# Fitting a minibinder to a HAD-IA family hydrolase

The target is a HAD-IA family hydrolase from Thalassotalea, possibly a single domain of the full protein. Its binding site combines a short stretch of strand with neighboring helices and loops, offering hydrophobic side chains, charged groups and exposed backbone.

Target sequence: MQHWQRKGVLFDLDGTLVDTAADLHAVLNQLLARYQLPKISLEQVFPIGSDGIYPLLSLGFNHSLSTQEKQDLRAEFIDIYQRFPTRYCQLFDGIEETLTTLTDGNIPWGIVTNKPTNLTLPLMDKFSIFAASSVLVCGDTLAQRKPDPAPMHHAKKALDIEKSENILYVGDAKRDIDAGNAADMHTAIAEWGYISEQSNTQDWGARYLLTDPRELLALSI

Starting design, a helical minibinder of 85 residues: MDLLEWRLKQLIQLTQNLIEKYKDNPEKVEKFAELEKELTEALEELIEAEKNGVYNPEIIKEASEEVFELNFKYRKLRAEAQEEE

Predicted complex (target, then binder):
Amino acid sequence: MQHWQRKGVLFDLDGTLVDTAADLHAVLNQLLARYQLPKISLEQVFPIGSDGIYPLLSLGFNHSLSTQEKQDLRAEFIDIYQRFPTRYCQLFDGIEETLTTLTDGNIPWGIVTNKPTNLTLPLMDKFSIFAASSVLVCGDTLAQRKPDPAPMHHAKKALDIEKSENILYVGDAKRDIDAGNAADMHTAIAEWGYISEQSNTQDWGARYLLTDPRELLALSI
Amino acid sequence: MDLLEWRLKQLIQLTQNLIEKYKDNPEKVEKFAELEKELTEALEELIEAEKNGVYNPEIIKEASEEVFELNFKYRKLRAEAQEEE
């Protein structure tokens, strides 16, 4: 009863469960080509791969954009992405084994992402293991999103777990650790994710630093 | 709406898989079939509400709570079936 494995797990999606950077990169460059702008490299996308569409637009469009321009470009980005939303993505190594083991052990797990529902569901459908999740919270499910703790509280209810400290949240961005800590959950950093070399992840305030998803299965609280 | 509908469709498929897995045990099949019926009715109600074009916060809240309870019932039945193996 002192070990984490007795209750539940929540995961981020992009950069934690699914390697989506190549899809985002391809969509961004297709959009930039429409505007006769230079291509961006995958290496430039990688450290912001979990940060949503607006940071990607800022990376590619190197001038100030009005609020309306940002909204219009986001809509174009989504239109392009939705045509082939899962072309290059794959589960990170070790994820399928980790999730299968949780499921077979009757440990509930779920997904809390800032990604919009219409971009998330194709990923859920591509990887059949995701059907076993107990909850999916997307960026538009609530008015609030990470780093606000509200999505974590919503997911906790669906896990049917009374004490927040019996839930582990795993993510690859500081906003994930901030959201989990604000919800009084235990937190782990997915070091395999979209993390800048300049980041000092030991300063994020997470309880655990994981280098492989399977390490989660051996955690003691 | 799309998220709740997606969840119900997944639970229906998962429940159908349990019916096939335990097809030689009529008592287990009966429990799973009742759950499948509940899930299907919930999905039909959700689809009908979307077709009417009027979704208010109270209807969405009630649907979300029902999906949560059906998901918990699925997990309970799955776990009980495993223990009896």

All structures and binding effects here are computer predictions, not measurements. Each variant is built on the running best and compared with it, and every swap is in the binder.

## Helix 1 and the central loop

Problem: What does R7A do in binder helix 1?

Solution: Predicted binding is sharply reduced. Binder Arg7 hydrogen-bonds to the backbone and side chain of target Ser133, whereas the alanine variant cannot be placed reliably. A methyl group cannot make those bonds, which probably explains the loss. Arg7 stays.

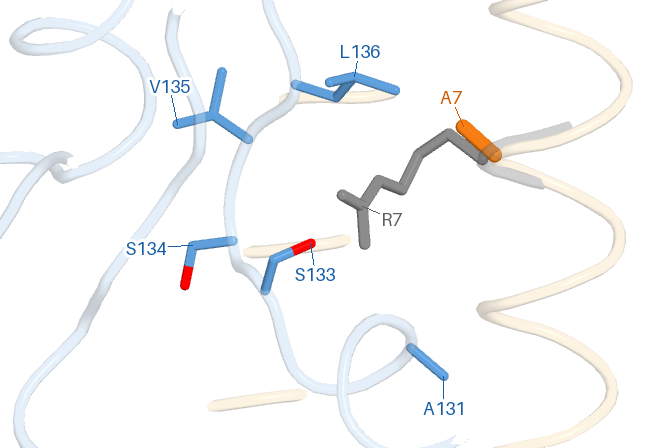
R7A overlaid on the earlier pose, with the old side chain gray, the new one orange, and target residues including Ser133 and Leu136 blue. Dashes in these pictures mark polar contacts in a single prediction; a bond that most other predictions lack is treated as absent in the text.

Problem: How does Q10I fare, a turn further along?

Solution: It scores below the running best and is dropped. Binder Gln10 only grazes target Asp125 and Ala131, yet with isoleucine the binding geometry becomes uncertain. Such light contacts do not readily explain the result.

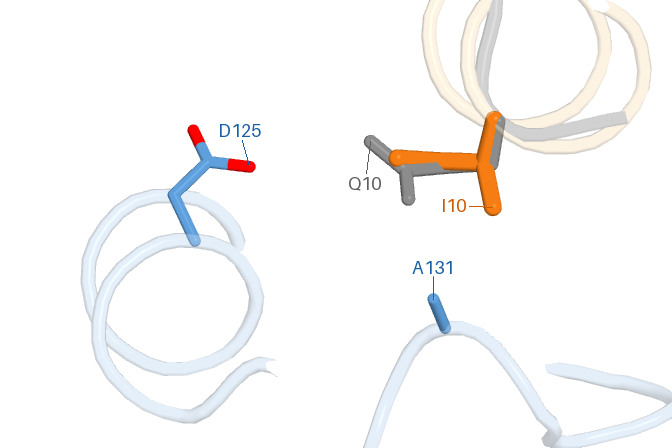
Q10I overlaid on the earlier pose, beside target Asp125 and Ala131.

## The face formed by helices 1 and 3

Problem: What follows from F68M in helix 3?

Solution: The modelled interaction gets much stronger, making this the running best. Like phenylalanine, binder Met68 rests against target Lys157 and Ala158, and binder Phe72 now reaches Ala158 too. A flexible side chain may fit this target helix more closely than a rigid ring.

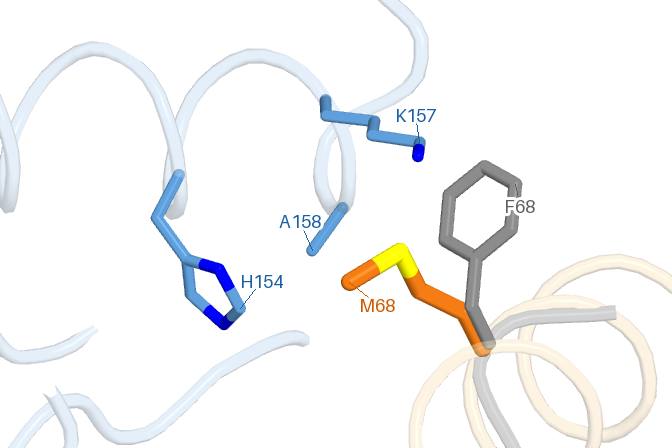
F68M with target His154, Lys157 and Ala158.

Problem: What happens with L3V+I47L?

Solution: Predicted affinity rises, and both swaps carry forward. In helix 1, binder Val3 keeps leucine's contact with target Leu136 and adds Thr117. Position 47, in helix 2, has no lasting target contact before or after. Valine's compact shape seems the likelier cause, but neither swap is tested alone.

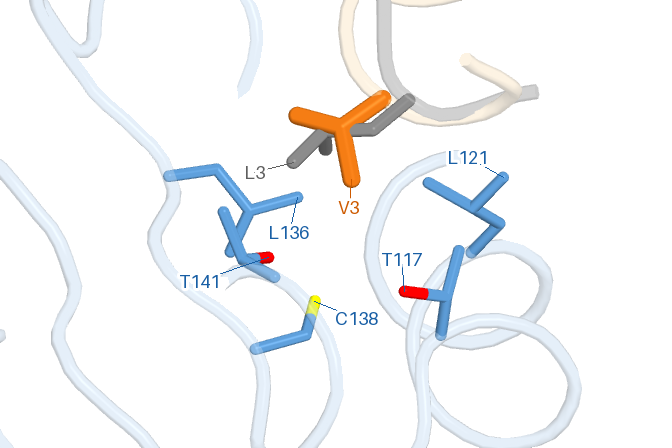
L3V among target residues including Thr117, Leu121 and Leu136.

Problem: How does R7F+R75Q compare?

Solution: It scores far below the running best, so both arginines stay. Binder Arg7 bonds to target Ser133 and lies against Ser134, while Arg75 in helix 3 bonds to the target's Leu159 backbone. The variant has no dependable binding arrangement. Losing either arginine's hydrogen bonds could be responsible.

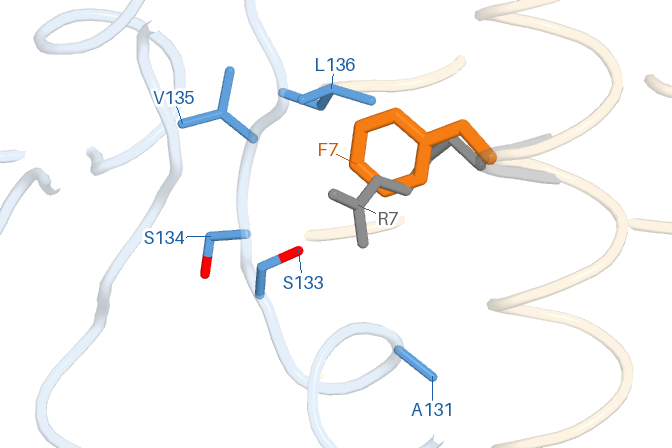
R7F overlaid on the earlier pose, near target Ser133, Ser134 and Leu136.

Problem: What is the effect of L14T+A79T?

Solution: Predicted binding is reduced, and neither swap is kept. Binder Leu14 sits against target Ala131, which the shorter threonine hardly reaches. Position 79 only brushes target Asn106 either way, and binder Arg78 loses a salt bridge to target Asp104. Poorer hydrophobic packing is plausible, though the swaps cannot be separated.

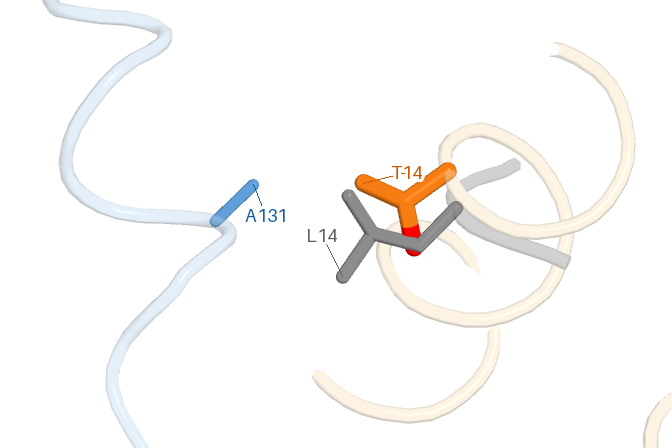
L14T beside target Ala131.

Problem: Where does R7T+M68L land?

Solution: Far below the running best in predicted affinity, so it is discarded. Binder Arg7 engages target Ser133, and Met68 lies on Lys157 and Ala158, but the variant yields no trustworthy placement. Threonine may be too short to reach the loop, and leucine's own effect remains unknown.

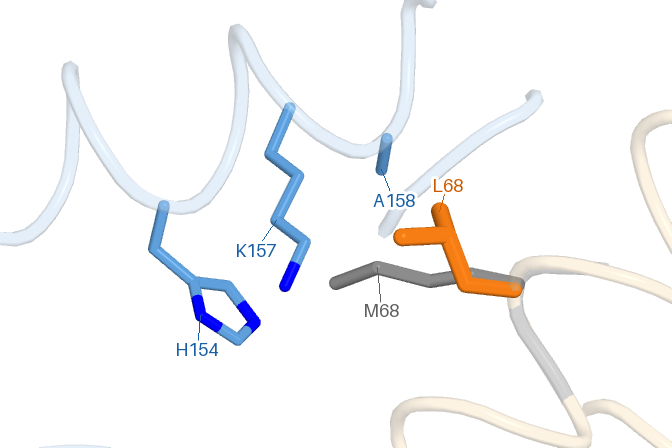
M68L overlaid on the earlier pose, with target His154, Lys157 and Ala158.

## Helix 2 and the tip of helix 1

Problem: What does E27S do in helix 2?

Solution: Predicted binding is essentially unchanged. Neither glutamate nor serine makes sustained contact with the target, which fits that result. The running best keeps Glu27.

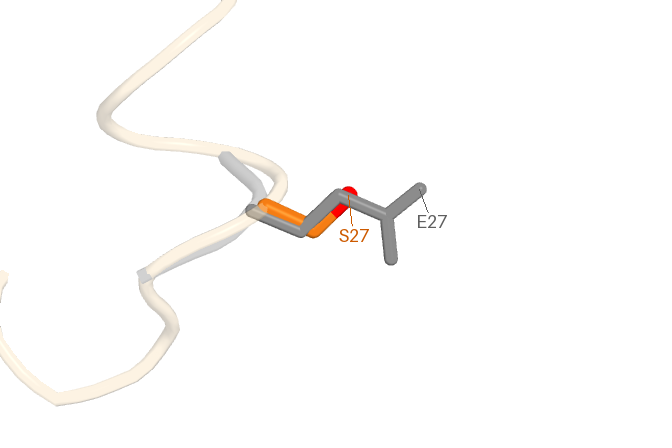
E27S, with no target residue near enough to draw.

Problem: How does D2V fare at the start of helix 1?

Solution: The modelled interaction gets much weaker, and Asp2 stays. Binder Asp2 skims target Thr117 and Leu121, while valine packs against Thr117, so the contacts do not explain the drop. Acidic residues often stabilize a helix's first turn, and valine may forfeit that benefit.

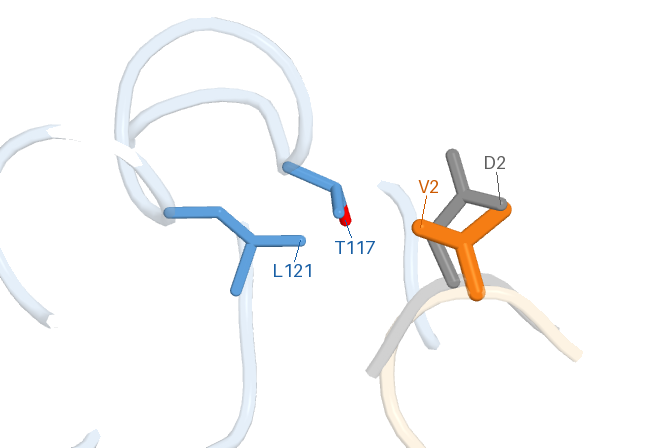
D2V near target Thr117 and Leu121.

## The target's loops and flanking helices

Problem: What comes of R75K, which keeps the positive charge?

Solution: Predicted affinity falls steeply, so Arg75 remains. Binder Arg75 hydrogen-bonds to the backbone of target Leu159, whereas lysine bonds to and leans on Ser134. Charge alone appears insufficient, and arginine's longer reach and flat guanidinium group may matter.

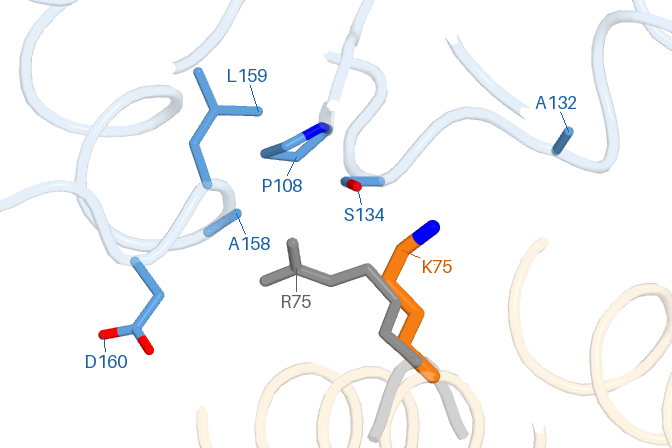
R75K with target residues including Ser134, Ala158 and Leu159.

Problem: What does W6N do in helix 1?

Solution: Predicted binding is greatly reduced, and the swap is dropped. Binder Trp6 covers target Leu121, Met124, Ala131 and Leu136 and hydrogen-bonds to Asp125. The asparagine variant cannot be positioned with confidence, probably because a small polar group leaves this hydrophobic patch uncovered.

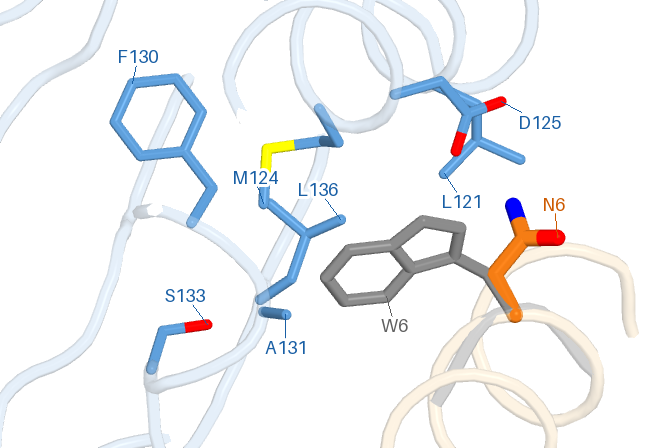
W6N overlaid on the earlier pose, near target Leu121, Met124 and Asp125.

Problem: How does F72I compare in helix 3?

Solution: It scores above the running best and replaces it. Binder Ile72 keeps phenylalanine's contact with target Asp160 but gives up Ala158, while binder Arg75 gains a hydrogen bond to Ser134. The smaller side chain may give the nearby arginine room to settle.

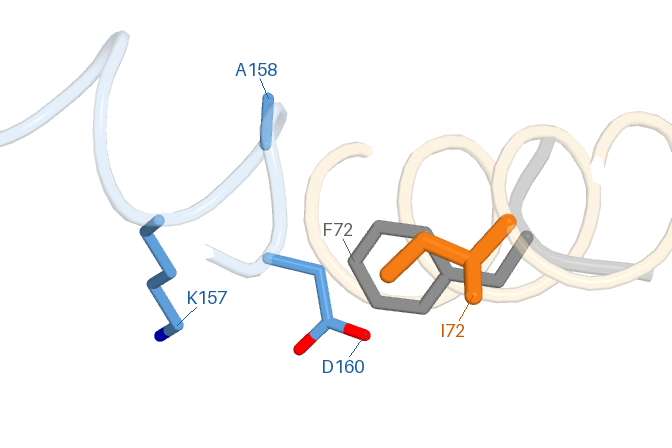
F72I beside target Lys157, Ala158 and Asp160.

## Helix 1 along the target's helix and strand

Problem: What happens with W6I?

Solution: Predicted affinity falls a long way, and Trp6 stays. Binder Trp6 contacts target Leu121, Met124, Ala131 and Asp125, but isoleucine retains only Leu121. Binder Val3 also loses target Leu136, Arg7 its bond to the Ala131 backbone, and Met68 its contact with His154. Together with W6N, this suggests a need for tryptophan's broad ring, its hydrogen-bond donor, or both.

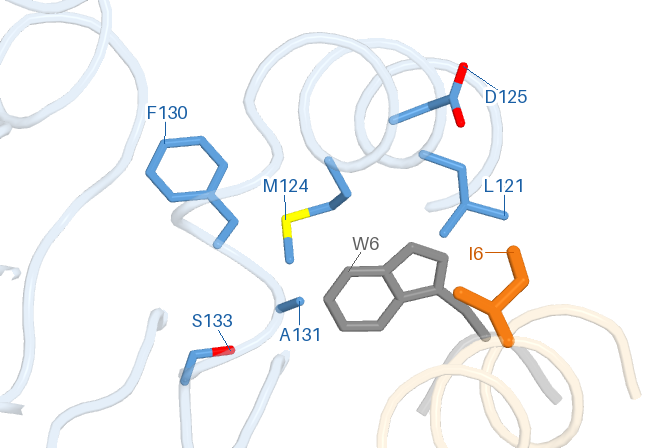
W6I with target residues including Leu121, Met124 and Asp125.

Problem: What follows from the charge reversal R7E?

Solution: Predicted binding is improved, and Glu7 joins the running best. Arginine's bonds to target Ala131 and Ser133 give way to a bond with the Leu136 backbone in the strand, and binder Arg75 now packs against Ser134. Given the alanine, phenylalanine and threonine variants, the likely requirement is a long polar side chain that reaches target backbone, with either charge.

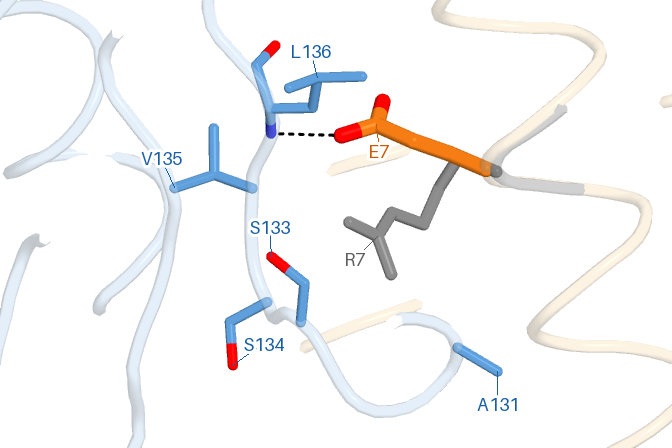
R7E near target Ala131, Ser133, Ser134 and Leu136.

Problem: What is the effect of D2E?

Solution: The modelled interaction stays about level, so Asp2 is retained. Glutamate packs against target Thr117, where aspartate only skims Thr117 and Leu121. Valine makes the same contact and fares far worse, suggesting that acidic character matters more here than packing.

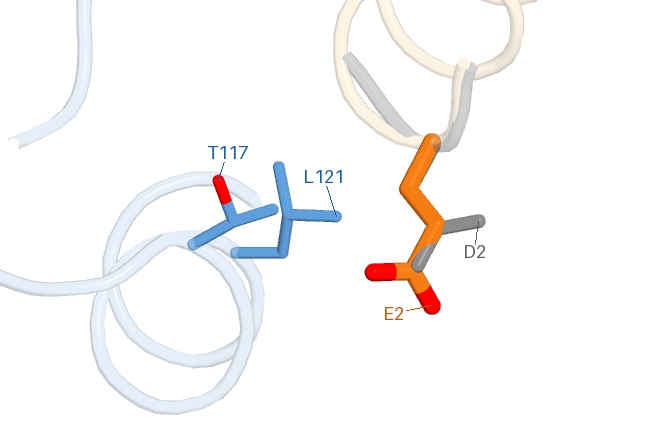
D2E beside target Thr117 and Leu121.

## The whole interface

The overall best design carries L3V+R7E+I47L+F68M+F72I. Its predicted binding is far stronger than that of the starting design, and its interface is modelled with confidence.

Final sequence: MDVLEWELKQLIQLTQNLIEKYKDNPEKVEKFAELEKELTEALEELLEAEKNGVYNPEIIKEASEEVMELNIKYRKLRAEAQEEE

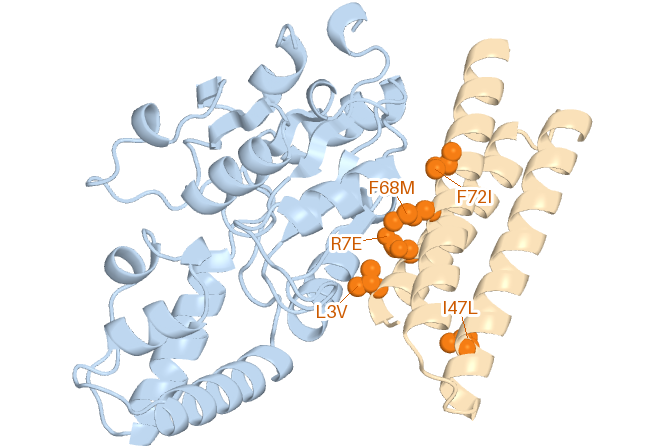
The final complex, with the target pale blue, the binder pale orange, and side chains that differ from the start as orange spheres.

On binder helix 1, the predictions favor tryptophan at position 6, covering target Leu121, Met124 and Phe130 and bonding to Asp125. Position 7 suits a long polar side chain, with glutamate reaching the target's Leu136 backbone. Around them, binder Val3 meets target Thr117 and Leu136, Gln10 and Leu14 rest on target Ala131, and position 2 does best when acidic.

On helix 3, they favor nonaromatic hydrophobic residues over phenylalanine: Met68 against target His154, Lys157 and Ala158, and Ile72 against target Asp160. Position 75 suits arginine, which links target Ser134 with the backbone of Ala158 and Leu159. Binder Asn71, Arg78 and Gln82 add hydrogen bonds, though no swap tests them.

The predictions argue against shrinking Trp6, putting a short side chain at position 7, replacing Arg75 with lysine, or placing branched hydrophobic residues at positions 2 and 10. Overall, they favor well-fitted hydrophobic packing on the target's helices, with long polar side chains reaching the exposed backbone between them.